User: The target is cysteine synthase from Pseudomonadota, with this sequence: MKFTELLNVTENILVKMEMNNISGSHKYRAANYIIETGINNNLIHKDTTIIEKTGGNFGFGLLAACLKRNISVELAIGLNFSQEKKDKLQKLGARLIGQEMLEAGKTPKEVVEWHLNHQQKLGKNYFYTDQFNNSGSYLSHLETGNEISIQLKQDYPQVKELIFVGCAGTGASFTGVSEALIKNGYKLKTVLVEPSGCDSKNNVFTPHNLEGMSVGVCPPFLKWNQIDMIYHVADHEINEVKKEIFSSHGVLVGNTSAACYKAASSFQDQCNPSRKILTFFYDSGIWYK

The starting design is an 84-residue minibinder: MKYKEKYNYEKDFKLAKEYVKGYGKVKNVEKIAEVVLEAAYPLMEIRKKYGLSPFSNYGPLLFIGDEEKIIELSKEILEKAKKN

Backbone model:
Amino acid sequence: MKFTELLNVTENILVKMEMNNISGSHKYRAANYIIETGINNNLIHKDTTIIEKTGGNFGFGLLAACLKRNISVELAIGLNFSQEKKDKLQKLGARLIGQEMLEAGKTPKEVVEWHLNHQQKLGKNYFYTDQFNNSGSYLSHLETGNEISIQLKQDYPQVKELIFVGCAGTGASFTGVSEALIKNGYKLKTVLVEPSGCDSKNNVFTPHNLEGMSVGVCPPFLKWNQIDMIYHVADHEINEVKKEIFSSHGVLVGNTSAACYKAASSFQDQCNPSRKILTFFYDSGIWYK
Amino acid sequence: MKYKEKYNYEKDFKLAKEYVKGYGKVKNVEKIAEVVLEAAYPLMEIRKKYGLSPFSNYGPLLFIGDEEKIIELSKEILEKAKKN
């Protein structure tokens, strides 16, 4: 698999360009890993249908992984999700399931559970990817961290310490990447970015536009004792940051990527030739507007 | 600014067509290549400075083959580039 770019975007900030991954986000890594290991472990076959409750980046990642393998995908997506996203997922070949159940007030989780419990009646052989609980989410990001380590050793051999700035939906990327970097010999200061008014550890979630982080559940893969600092970013700070990134680097980024860049920028005075900031452009936000 | 005077349009258009065609999902390769290249020109130098593809931001949409969204993105990039 081809590496996504690791780019020195300021003197002290390195950015992993996950927005350039297949399907437009780092979610392809978890999706592809789960599908590949499911195939290799004989849990996914030609007649298997992948089932999941997502209308976001993971859904597009799943379709990218499954389309090249001619594997069927069924998605339970809440009524309030963007119709544009639903239309694009269907255009890629996803079947949206459980419409009547959702209209009757059932959750996407309940739709998935019902289908799993009625496979014989439906004539289906389901594999539930379950990104929030599947260890493949975390394991795929150990590979991301090893990839970054290779790039750091090749292109930035003087760097020995990193201020690691990331966010969490499931927590798989934050934990997996940071642990792999530590295992590869880097000293890390870990910074978790959250929206202002959110406290994911204590299940406090307020509305925000930083899609993909603080998603209404305590991130199951985060190891809170490994987080050195929490940095809060408000929605109103984002537009100027996105404008700055575009004028300085010529790229459009999503709100979550801009939030991480805002947080990363605040640590530049702590850097030196051997200590740099690592952050992520997780996606470009093409699916959230 | 007249990018056809600054750049070799014929060469660049051939490269853009190869880039778009390489994804295999787009039906209107020539139209989409033109739209993508037009949006690339105002950002060509700054993307090159940072080692980015002149066609950055398009990969996921090309993978999906979403021609309407590609055109929409190109308009957004051109509009934002004017404001710089």

Where does it sit on the target?

Advisor: All the structures and binding effects I describe are computed, and none is measured. The binder covers target residues F246 to L252, which run from a helix into a loop, along with nearby nonpolar side chains such as A64, L92, I286 and W287. Binder R47 and N57 hydrogen-bond to the target backbone, while binder D66 and K69 form salt bridges with target K88 and E84.

User: How would you characterise the effect of the binder mutation N84Y?

Advisor: Neutral: predicted binding is about the same. The binder's terminal asparagine only grazes target F246 and S247. Tyrosine rests against both, but the closer contact brings no clear benefit, so the starting sequence remains the working design.

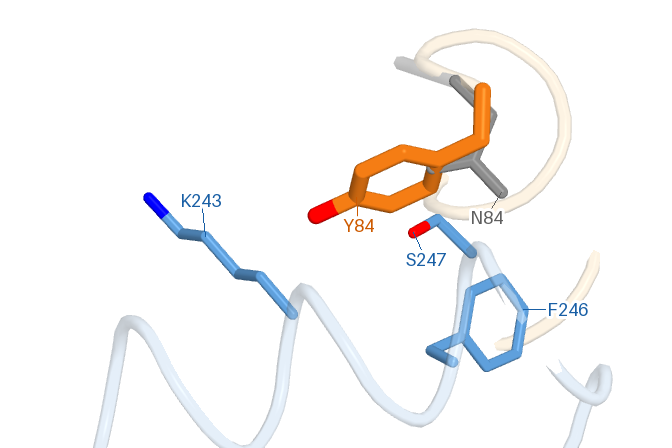
N84Y beside target K243, F246 and S247, with the old side chain gray, the new one orange and target residues blue. In every panel, a dashed line is a polar contact in that particular model; the text goes by what most predictions agree on, which may be fewer bonds.

User: What consequence does S56R have for binding?

Advisor: Binding is predicted to weaken, so serine stays. In its binder loop it just brushes target V251. Arginine reaches target N20 and forms a salt bridge with E5, while binder I46 loses target S248. Accommodating the long side chain may cost more than the charge pair returns.

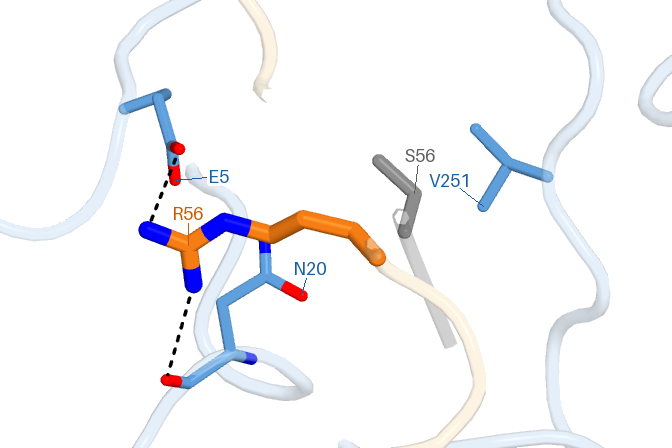
S56R with target E5, N20 and V251.

User: Does L78K improve affinity?

Advisor: Yes, predicted affinity improves, and this variant becomes the working design. Neither side chain at this helical position keeps contact with the target. Elsewhere, binder L73 gains target I286 and binder I46 loses target S248. Lysine may suit a position outside the interface, but direct contacts do not explain the gain.

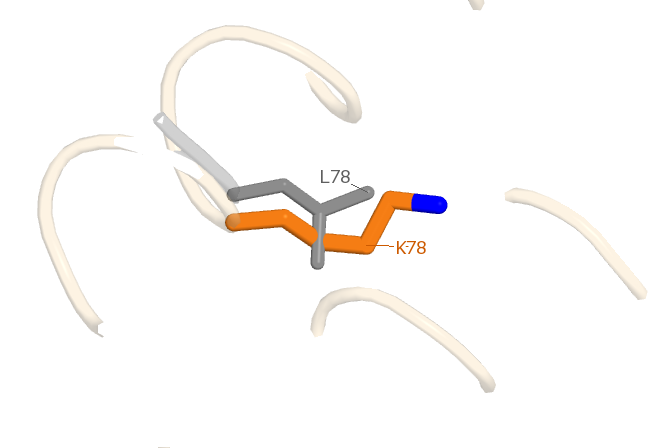
L78K, with no target residue near enough to draw.

User: After I46Y, does the binder hold on more or less tightly?

Advisor: Much less tightly, by prediction, so isoleucine is kept. From a binder helix it lies against target H249, whereas tyrosine only skims S247, S248 and H249. Binder I64 also loses target L92. The larger ring probably fits poorly here and disturbs the binder's seating.

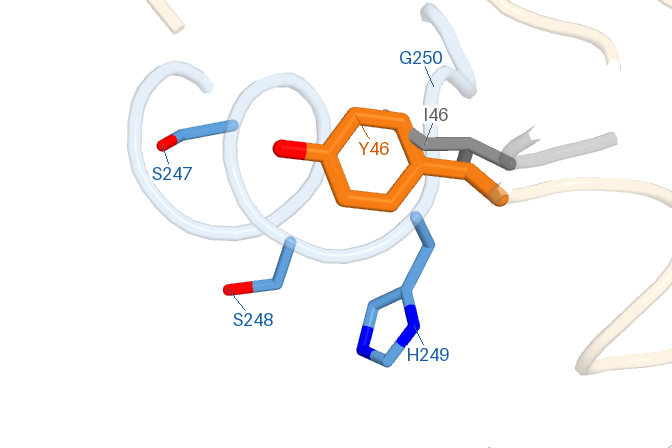
I46Y alongside target S247, S248, H249 and G250.

User: Say we introduce G59Y. Gain, loss or no real change?

Advisor: A predicted loss, and the mutation is dropped. This helical glycine makes glancing contact with target I22, and tyrosine does no more than that with target N20 and N21. It seems to add bulk without finding a pocket.

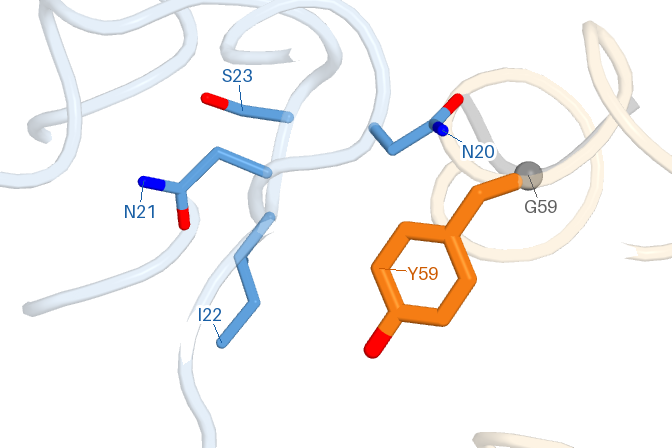
G59Y near target N20, N21, I22 and S23.

User: Does R47Q make the binder stick better?

Advisor: No, modelled binding is worse, so arginine remains. Both side chains reach from the binder helix to hydrogen-bond with the backbone of target G250, and glutamine also leans on that residue. However, binder N57 trades a hydrogen bond with target S284 for one with G250, and binder L73 loses target I286. These shifts may account for the decline.

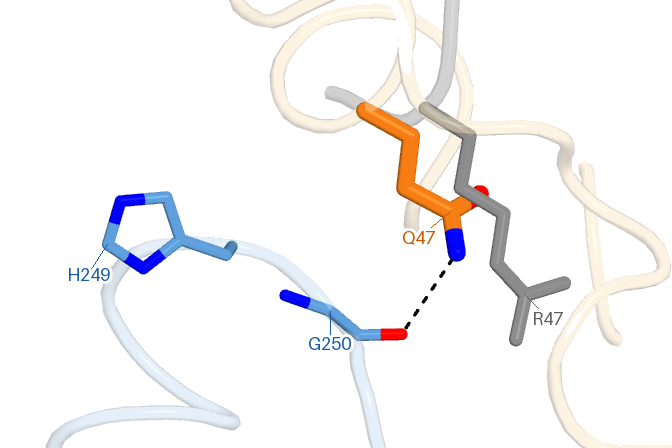
R47Q next to target H249 and G250.

User: Characterise the effect of Y50T.

Advisor: Favourable: computed binding improves, and T50 joins K78 in the working design. The helical tyrosine contacts target V9 and H249, while threonine keeps only H249. Binder Y23 gains target I22 and binder P60 gains target W287, although binder N57 and L73 lose target S284 and I286, respectively. A smaller side chain may let the binder settle differently. Since R47Q shares those two losses, they alone are unlikely to explain its result.

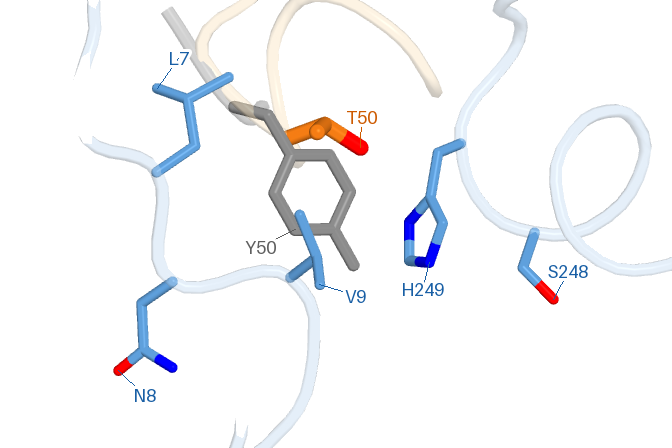
Y50T with target L7, N8, V9, S248 and H249.

User: What does N84D do to binding?

Advisor: Essentially nothing in the prediction, so the working design keeps asparagine. It now rests on target S247, whereas aspartate has no lasting contact, and binder Y23 loses target I22. The binder's tip appears to contribute little.

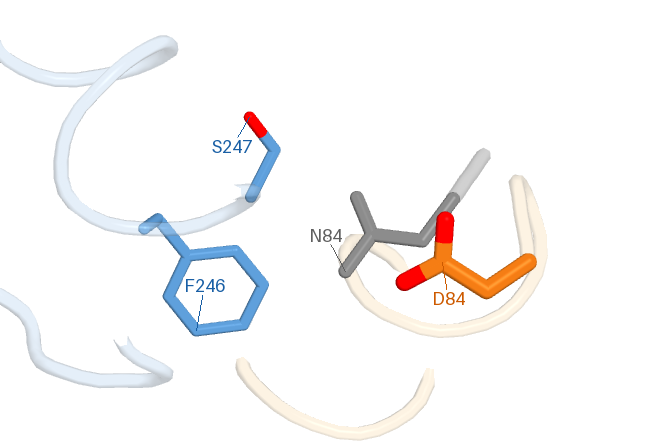
N84D beside target F246 and S247.

User: Can you tell me whether L61M improves affinity?

Advisor: No, predicted affinity drops sharply, and leucine stays. From its helix, leucine contacts target I286. Methionine adds target K88 and W287, and binder I46, R47 and N57 make new contacts too, but binder Y23 loses target I22 and binder L52 loses target V251. The longer, flexible chain may rearrange an interface that branched leucine fits better.

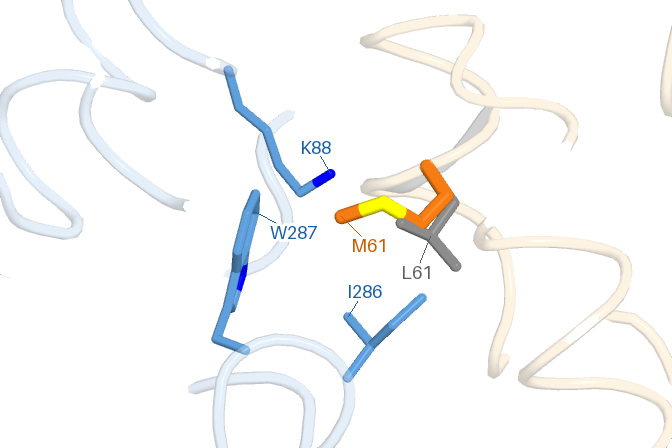
L61M among target K88, I286 and W287.

User: With L62I, is binding more or less avid?

Advisor: More avid, the prediction suggests, so I62 enters the working design. Neither residue has a persistent target contact, but binder E76 gains a salt bridge with target K289. Branching closer to the backbone might adjust how this helix sits within the binder, helping indirectly.

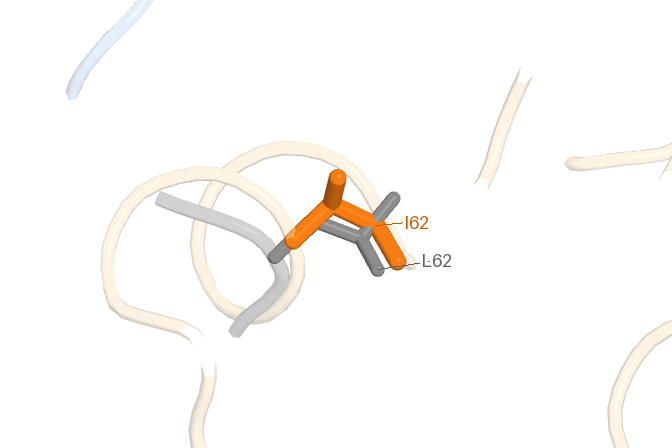
L62I, with no target residue close enough to appear.

User: Suppose we make F63Y. Does binding gain, lose or hold steady?

Advisor: It is predicted to lose, so phenylalanine is retained. This helical residue nestles against target I22, A64 and L92. Tyrosine keeps all three and adds a hydrogen bond to the A64 backbone. In such nonpolar surroundings, that bond may not repay the cost of stripping water from the hydroxyl.

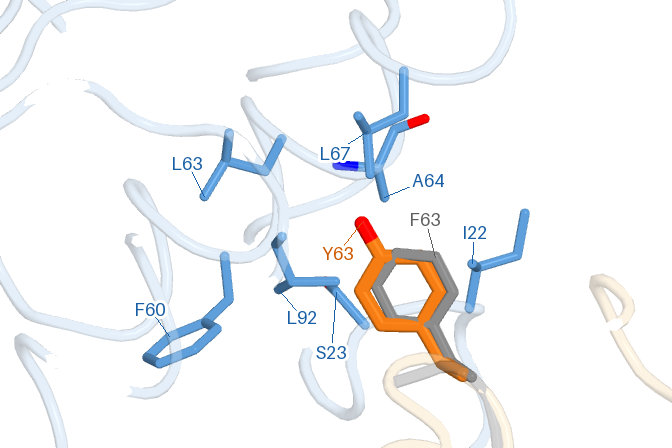
F63Y amid target residues including I22, A64, L67 and L92.

User: Would the binder stick better with N57K?

Advisor: No, computed binding is far worse, and the variant is set aside. The loop asparagine lies against target L252 and hydrogen-bonds to its backbone. Lysine still touches L252 but bonds to the backbone of target S284 instead, while binder I46 gains target F246. The short amide's bond to L252 seems hard to replace.

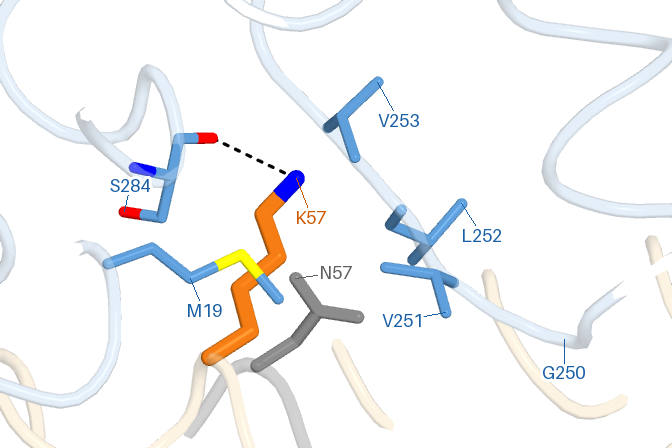
N57K with target residues including G250, V251, L252 and S284.

User: How would you describe the effect of E76K?

Advisor: Unfavourable: binding is expected to suffer, so glutamate stays. From its helix, it touches target L252 and pairs with K289. Lysine gives up both and merely brushes target Y288. Binder N57 gains a hydrogen bond to target G250, but that apparently cannot offset replacing a salt bridge with like charges.

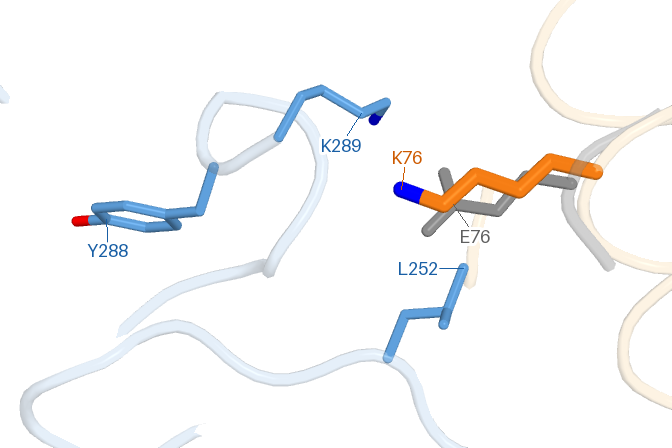
E76K near target L252, Y288 and K289.

User: What is the consequence of Y23R?

Advisor: Predicted binding becomes much weaker, so tyrosine is kept. Its ring extends from a binder loop onto target I22, while arginine only grazes target N20. A charged group is probably a poor partner for that nonpolar spot. Still, N84D loses the same contact with little effect, so this may be only part of the explanation.

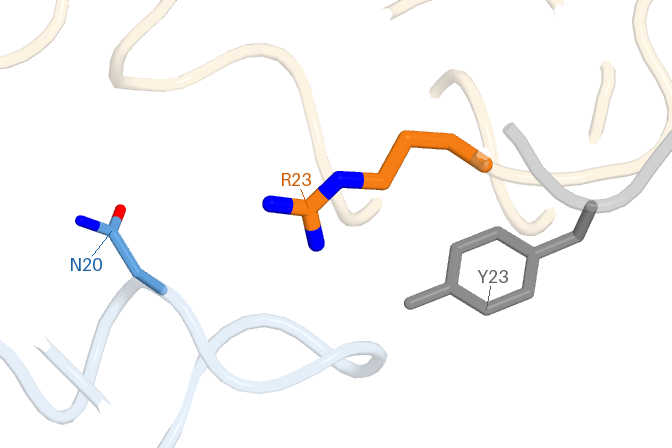
Y23R near target N20, with the old binder laid onto the new pose.

User: Does K80I raise affinity?

Advisor: No, modelled affinity falls steeply, and the working design is unchanged. The helical lysine lies along target F246 and L252. Isoleucine keeps F246 but exchanges L252 for S247, and the salt bridge from binder E76 to target K289 disappears. Lysine's long hydrocarbon stem may span this surface in a way a shorter, branched residue cannot.

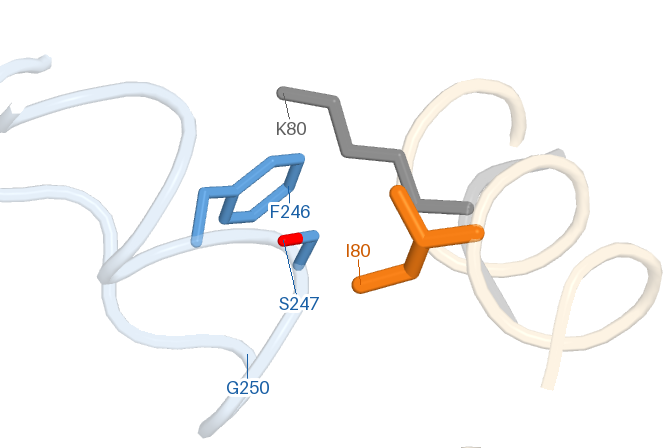
K80I beside target F246, S247 and G250, with the old binder superimposed on the new pose.

User: After F63D, is the target bound more or less tightly?

Advisor: Less tightly, according to the prediction, so phenylalanine remains. Aspartate gives up the ring's contacts with target I22, A64 and L92 and scarcely reaches S23. It is probably too short and too polar for this patch.

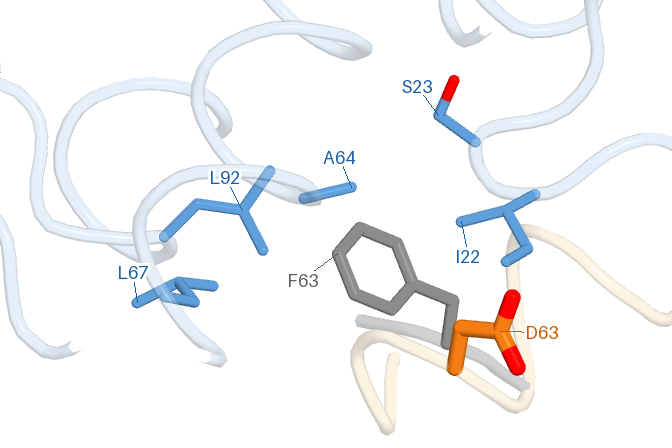
F63D with target I22, S23, A64, L67 and L92.

User: Which design is best overall?

Advisor: The one carrying Y50T, L62I and L78K, which is predicted to bind far better than the start and has a confidently modelled interface. Its sequence is: MKYKEKYNYEKDFKLAKEYVKGYGKVKNVEKIAEVVLEAAYPLMEIRKKTGLSPFSNYGPLIFIGDEEKIIELSKEIKEKAKKN

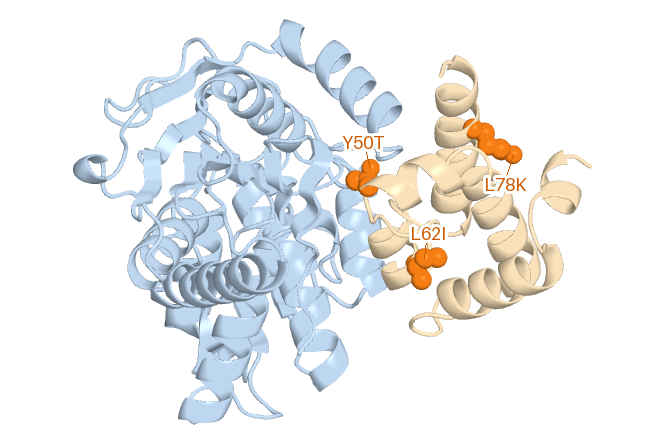
The final complex, with the target pale blue, the binder pale orange and side chains that differ from the start as orange spheres.

User: What does this target want from a binder?

Advisor: The predictions favour closely fitted nonpolar contacts: binder I46 against target H249, binder L61 against target I286, binder F63 on the target's I22, A64 and L92 patch, and binder Y23 over target I22. Around target G250 and L252, they favour binder R47 and N57 for backbone hydrogen bonds, the long side chain of binder K80, and an acidic binder residue at 76 facing target K289. Binder L43, L52, P60, I64 and I77 and the salt bridges from D66 and K69 also line the interface, though no variant tests them.

They also prefer threonine to tyrosine at binder position 50 and, away from direct contact, isoleucine at 62 and lysine at 78, while position 84 is tolerant. They argue against extra bulk at binder positions 46, 56 and 59, methionine at 61, polar groups at 63, shorter side chains at 47 and 80, and positive charge at 23, 57 or 76. Added contacts alone do not ensure better predicted binding, so preserve the fit of those already there.